# Recognizing a strand and its flanking helices on ribosomal protein bS16

An exposed β-strand offers backbone hydrogen bonds to almost any extended chain, so a selective partner must also suit the side chains around it. On the bacterial small ribosomal subunit protein bS16, the site in this study combined such a strand with a loop, two helices and a mixture of charged and nonpolar groups. The binder was an antibody Fv.

Target sequence: MVKIRLKRMGKKRKPFYHVVVADARTARDGKIIDKVGTYDPMTTPSTINIDLEKVTTWIKNGAKPTETAKKLIDIAEKAGK

Starting Fv: VH: QVQLQESGPGLVKPSETLSLTCTVSGGSISSSVSYWGWIRQPPGKGLEWIGSIYYKGRTEYNPSLKSRVTISVDTSKNQFSLKMNSMTAADTAVYYCARLGRTVYIDAYTRTSDYFYYWGQGTLVTVSS VL: QSALTQPPSVSGAPGQRVAISCTGSSANIGPYNSVHWYQQLPRTAPKLLIYGSNERPSGVPDRFSGSQSGTSASLVITGLQPEDEADYFCQSWDRSLGALVFGTGTKVTVL

The two are predicted to dock like this:
């Protein structure tokens, strides 16, 4: 099963995330299949960057976003209209 | 694998209106988030964006052409169209339809970055009396 | 006067490295204003080659790479092949013009 999830990339007390497509059986720091965006919670306001073409394609092909990834995707879909 | 095909007249008289249609196959034009566009290229020259449309009808036009361009979508036929009024010899070009990809960047503002992912084969439109 | 400027031509022998510049401004190239690249083989439609400044779509060889710095972008072709002889265009959004803009184009010739 393929998921869309957040992968932490930042250092101590500076979280930064990639939004990635990965096989659910691959643990935490395993290889990713694709990168579809970024999320920086440390900026004011928070910074969200989502490639809607990639995300829409992966979901159509059966990828399942986690709850957190879905929130970011929904925000980006609404804003990119 | 989405495929796009332009159709319409290859010859248009000066001052008349160009009408082109792009037929989409291998995918639905009414997918939840999708953008479709028109680009032209005069023979031997560079590329010019004409405009884009979101499948629910919102349009964006090149300001240099906006006064004479209309882009529309027909989801029931899986097509989108270009109309361009008041054609002149300077409008002679190959006209391409395309599917756009869009990246959305959100901070204090929303910004988008569009790219042309799938292209039609193009259709030559000559404006000649 | 073009919003995105490219050299008119670049040439190289098979196996060599060529680089194509795309020079813009703060209105059209920057951290939140990515550059995309297209290859146009003779008598064909353009094909997406690089998007998001450095991403390759499926099917594009890894000898093609893109980068962006300041208000400029670069497309690099390593291991140049005869089939790479084509026109190459960069593209971005220009906020001053309110338009998607393409670069002036670069013809790559394989010697």

All structures and binding outcomes here were computed, and none was measured. Numbering is sequential along each chain and follows no antibody scheme. Binder residues are marked heavy or light, and all others belong to the target.

In the starting model, CDR-H3 ran alongside the target strand, with heavy Arg102, Val104 and Ile106 pairing backbone to backbone with target Leu52, Ile50 and Ile48. Heavy Arg99 formed a salt bridge with Glu53. Each trial was made on, and compared with, the best design so far, called the parent.

## The CDR-H1 rim

Trial 1 was heavy S31D: a better binder by prediction. The serine had made no steady target contact, whereas the aspartate just reached Lys60. Opposite charges attract even without close contact, which may explain the gain. This design became the parent.

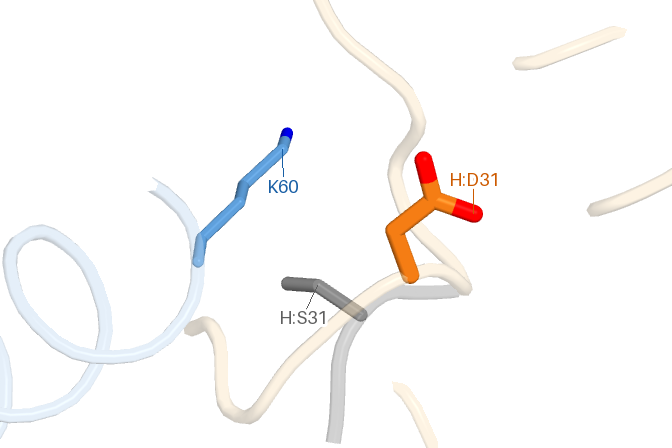
Heavy S31D near target Lys60, with the old side chain in gray, the new one in orange and the target in blue. The close-ups each come from a single predicted structure, whose polar contacts are dashed; the description keeps to bonds found in a majority of the models.

## CDR-H3 along the strand

For heavy D107S with heavy Y115R in trial 2, the computed binding verdict was favorable. Heavy Asp107 had only grazed Pro45, Ser46 and Thr47, but the serine settled against Thr47 and hydrogen-bonded to it. At heavy 115, a hydrogen bond to Asp51 became a salt bridge. Either change could have helped, and both were carried forward.

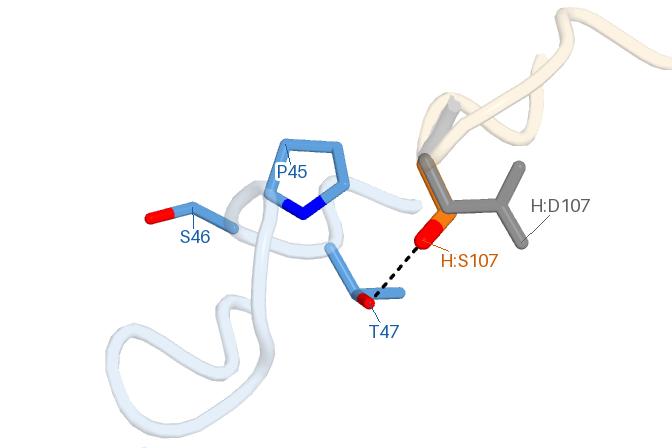
Heavy D107S beside target Pro45, Ser46 and Thr47.

In trial 3, heavy G101H with heavy S107Q was predicted to impair binding severely. Histidine pressed against Glu53, which glycine had scarcely reached, while glutamine stayed against Thr47 without the serine's hydrogen bond. Heavy Val33 also left Glu77, and heavy Ala108 left Pro45. Added bulk at either position may have shifted the fit, and the parent was kept.

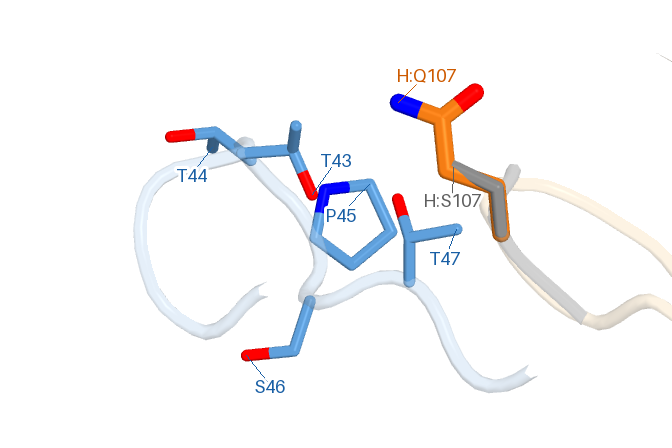
Heavy S107Q beside the target segment from Thr43 to Thr47.

After heavy G101V alone in trial 4, the modelled interface was plausibly far less stable. Valine gained contact with Glu53, but packing was lost between heavy Val33 and Glu77 and between light Tyr51 and Lys54. A β-branched side chain apparently did not suit the space or the backbone shape here.

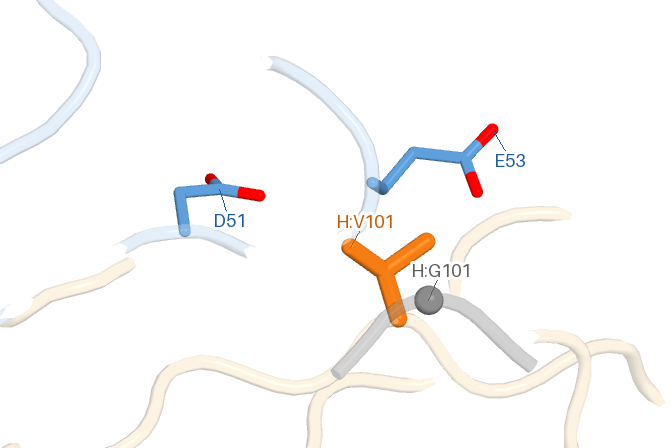
Heavy G101V near target Asp51 and Glu53.

Trial 5 combined heavy S107N and heavy Y117D: a far worse predicted binder. Asparagine lay against Thr47 but lost the hydrogen bond, and the new aspartate placed a negative charge close to Glu53. Both the missing bond and the repulsion were credible costs.

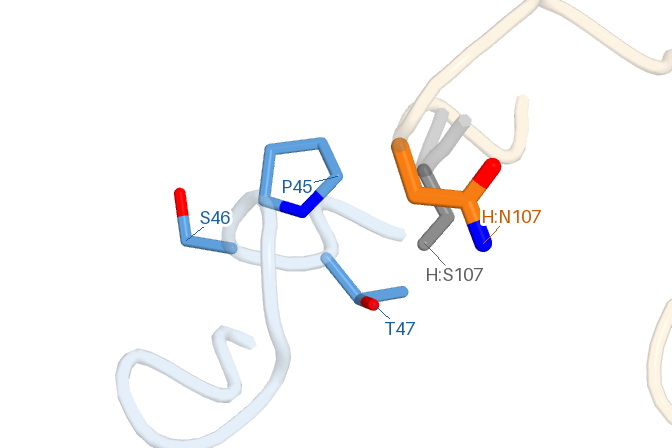
Heavy S107N with target Pro45, Ser46 and Thr47.

For heavy G101A with heavy I106V in trial 6, the predicted verdict was favorable. Alanine met Glu53 with just a methyl group. Valine kept the backbone pairing with Ile48 and the contact with Ile75, while Ala79 was now covered by heavy Val104 instead. Heavy Ser107 also gained a hydrogen bond to the Ser46 backbone. Together the substitutions may have let the loop sit more snugly, and both entered the parent.

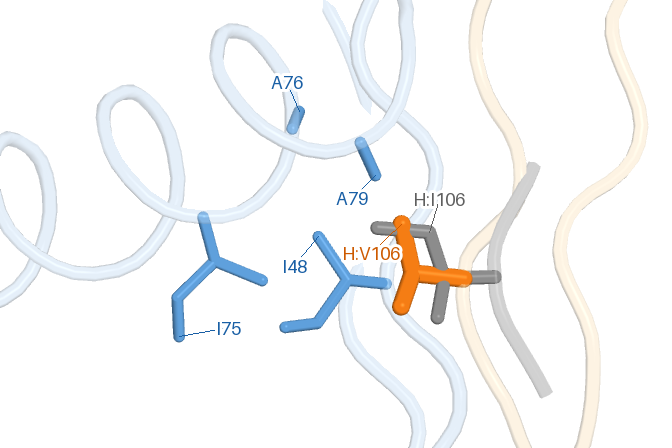
Heavy I106V among target Ile48, Ile75, Ala76 and Ala79.

## The helix faces and the Pro45 loop

In trial 7, heavy V33L with heavy R102N probably impaired binding greatly, according to the computation. Leucine added Glu53 to the existing contacts with Leu52 and Thr56. Asparagine preserved the backbone pairing with Leu52 but lost the arginine's hydrogen bond to the Gly80 backbone. Heavy Val104 drew away from Ala79 and Gly80, and heavy Asp31 lost the salt bridge to Lys60 that it had by then formed in the parent.

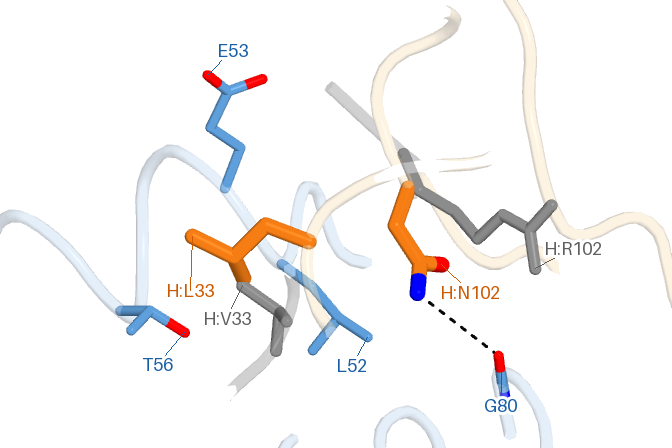
Heavy R102N and V33L with target Leu52, Glu53, Thr56 and Gly80.

The modelled interface after heavy S107E in trial 8 was plausibly much less stable. The parent's serine hydrogen-bonded to Thr47 and to the backbone of Pro45 and Ser46, whereas glutamate merely brushed these residues. A carboxylate cannot donate to backbone carbonyls as a hydroxyl can, so this lone substitution suggested a need for a short donor.

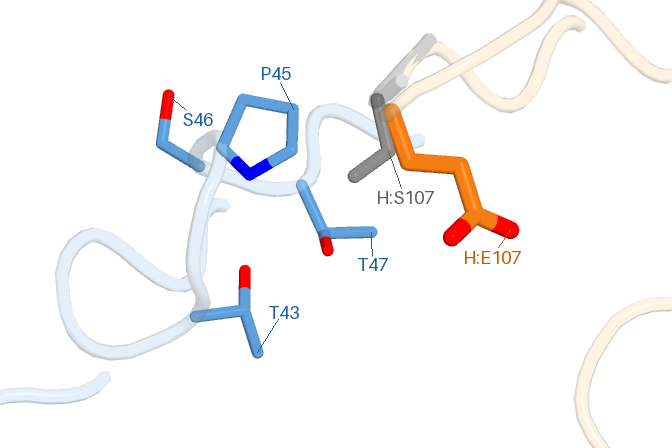
Heavy S107E near target Thr43, Pro45, Ser46 and Thr47.

Trial 9 paired heavy V33T with heavy V106W: a worse binder by prediction. Threonine hydrogen-bonded to Thr56, and tryptophan spread over Ile48, Ile75 and Ala79 with the backbone pairing intact. However, heavy Val104 lost Ala79 and Gly80, so the indole may have gained its contacts at a neighbor's expense.

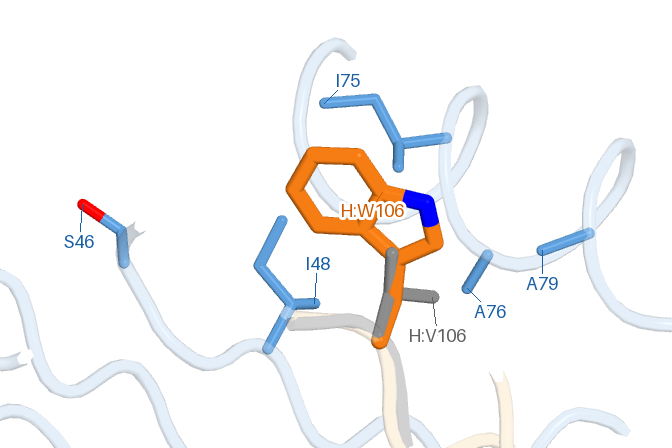
Heavy V106W among target Ser46, Ile48, Ile75, Ala76 and Ala79.

For heavy R102G with heavy S107D in trial 10, the computed verdict was strongly unfavorable. The complex could not be modelled reliably, so no new contacts could explain the result. The substitutions removed side chains that had bonded to Gly80 and to the Pro45 to Thr47 segment, and glycine may also have loosened the loop.

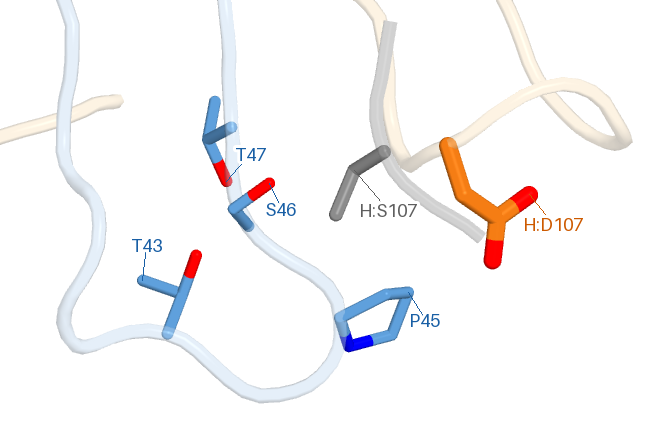
Heavy S107D with target Thr43, Pro45, Ser46 and Thr47.

In trial 11, heavy V106N with light Y51D was expected to weaken binding greatly. Again, no dependable bound arrangement emerged. In the parent, heavy Val106 had rested on Ile75 and light Tyr51 had hydrogen-bonded to Lys54. An amide would be a poor partner for isoleucine, but its share of the loss remained unknown.

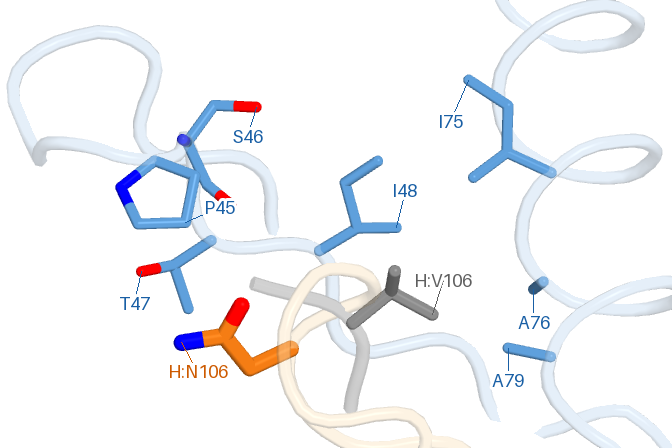
Heavy V106N with target Pro45 to Ile48, Ile75, Ala76 and Ala79.

## Around Glu53 and the strand

After heavy A101E in trial 12, the predicted interface was plausibly far less stable. Glutamate touched Glu53 as alanine had, but brought a like charge with it, and heavy Val33 lost Leu52. Repulsion was a likely cost, although the earlier valine result suggested that size mattered too.

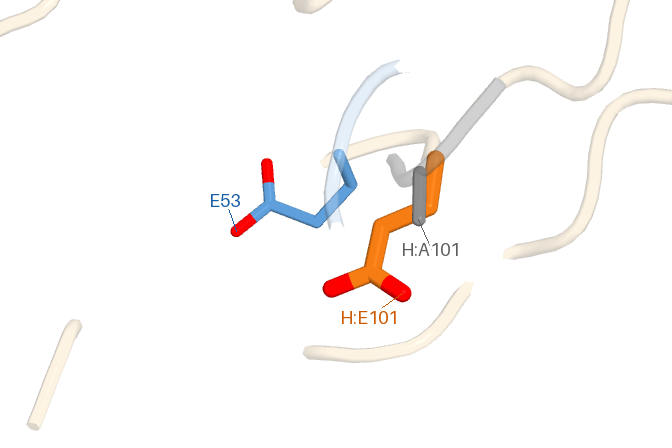
Heavy A101E beside target Glu53.

Trial 13 joined heavy V104I to heavy A108W: a much worse computed binder. Isoleucine kept the backbone pairing with Ile50 but lost Ala79, while tryptophan reached Thr44 as well as Pro45. Between them, heavy Val106 lost Ile75 and heavy Ser107 lost its bond to Ser46, as though the added bulk had displaced the intervening loop.

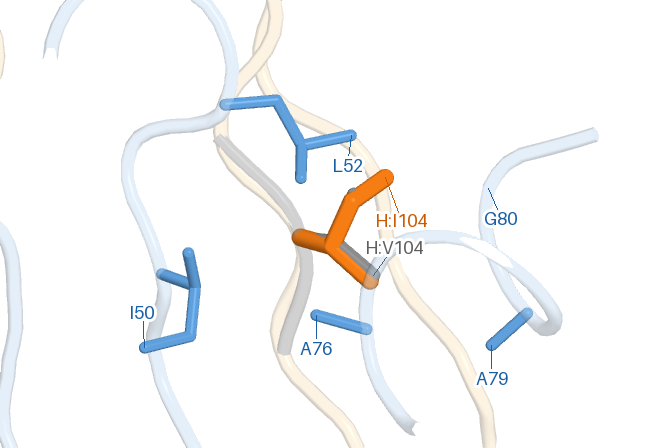
Heavy V104I among target Ile50, Leu52, Ala76, Ala79 and Gly80.

For heavy V33K with light Y32L in trial 14, the predicted verdict was neutral. Lysine exchanged packing against Leu52 and Thr56 for a salt bridge with Glu77, and leucine gave up the tyrosine's contact with Thr47. The effects may have cancelled or each been small, and the parent stayed unchanged.

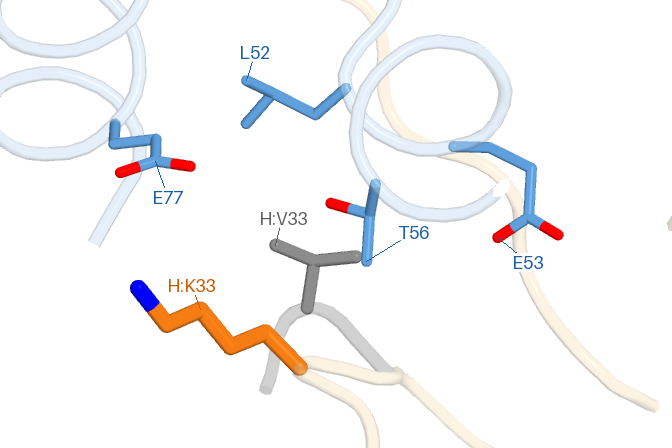
Heavy V33K near target Leu52, Glu53, Thr56 and Glu77.

In trial 15, heavy Y105W with heavy S107I probably impaired modelled binding severely. Tryptophan kept Asn49 and extended to Thr47. Isoleucine also lay against Thr47 but could make none of the serine's hydrogen bonds, and light Tyr32 lost its contact there. Extra nonpolar surface seemingly did not replace the polar network.

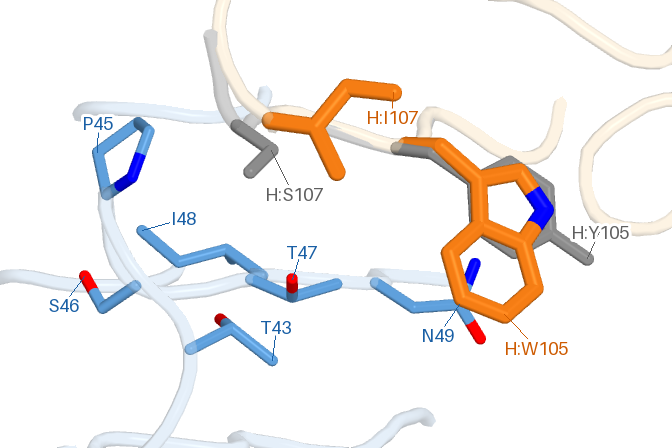
Heavy S107I and Y105W with target Thr43 and Pro45 to Asn49.

The computed interface after heavy V33H with heavy A101R in trial 16 was plausibly far less stable. Histidine kept Leu52 and traded Thr56 for Glu77, arginine formed a salt bridge with Glu53, and heavy Val104 lost Ala79. Complementary charge was therefore not enough. The result fitted a size limit at heavy 101, although the histidine may have contributed.

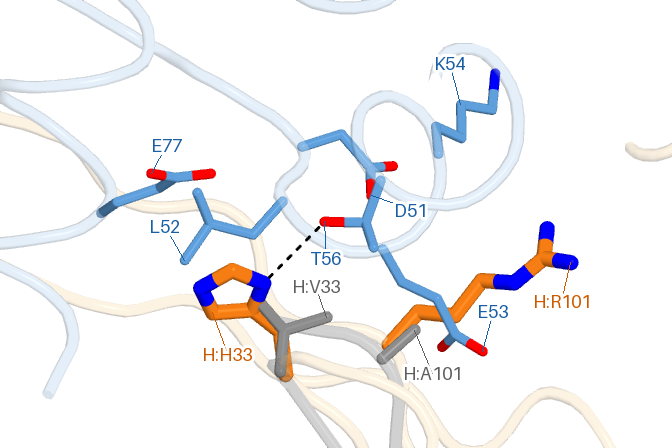
Heavy V33H and A101R with target Asp51 to Lys54, Thr56 and Glu77.

## The light-chain edge

Trial 17 was heavy L100V with light Y51H: essentially no change in predicted binding. Valine lost the leucine's marginal contact with Glu53. Histidine only skimmed Asp51 and Lys54, giving up the hydrogen bond to the latter, and heavy Tyr35 lost its bond to Gly80. Light Glu55 formed a possibly compensating salt bridge with Lys54, though it also approached the like-charged Asp51. The parent was retained.

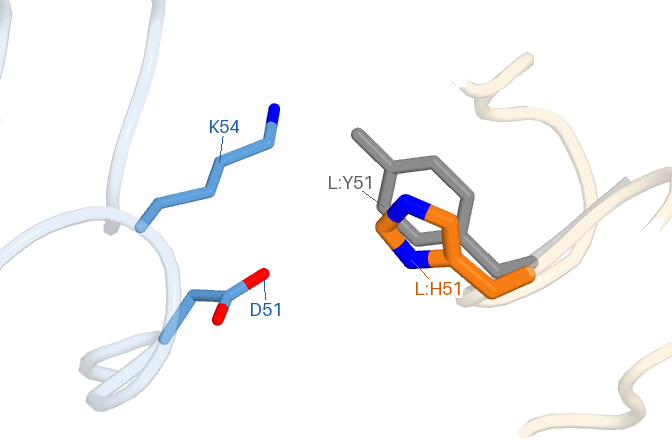
Light Y51H near target Asp51 and Lys54.

## The interface as a whole

The best design was that of trial 6, carrying heavy S31D, G101A, I106V, D107S and Y115R. It was predicted to bind far better than the starting Fv, and its interface was modelled with confidence.

Final Fv: VH: QVQLQESGPGLVKPSETLSLTCTVSGGSISDSVSYWGWIRQPPGKGLEWIGSIYYKGRTEYNPSLKSRVTISVDTSKNQFSLKMNSMTAADTAVYYCARLARTVYVSAYTRTSDRFYYWGQGTLVTVSS VL: QSALTQPPSVSGAPGQRVAISCTGSSANIGPYNSVHWYQQLPRTAPKLLIYGSNERPSGVPDRFSGSQSGTSASLVITGLQPEDEADYFCQSWDRSLGALVFGTGTKVTVL

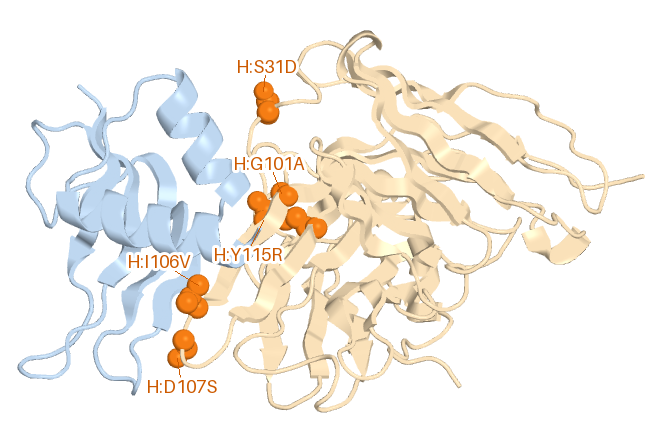
The whole final complex, with the target in pale blue, the binder in pale orange and the side chains that differ from the start as orange spheres.

The predictions favored a CDR-H3 paired with the target backbone through heavy 102, 104 and 106. The best arrangement had arginine at heavy 102 reaching Gly80, with compact valines at heavy 104 and 106 against the nonpolar helix faces. Heavy 107 was best served by serine, whose short hydroxyl suited the Pro45 to Thr47 segment, and heavy 101 by a residue no larger than alanine. Around this core, heavy Asp31, Arg99 and Arg115 complemented target Lys60, Glu53 and Asp51. Heavy 33 and 100 and light 32 and 51 each tolerated a replacement within a paired substitution.

The predictions disfavored bulk or negative charge at heavy 101, and every design that replaced heavy Ser107. On the less certain evidence of paired substitutions, they also disfavored removing heavy Arg102, enlarging heavy 104 or 108, putting a polar or very large residue at heavy 106, and placing an acid at heavy 117. Overall, they rewarded a close fit with satisfied hydrogen bonds more than added contact from larger side chains.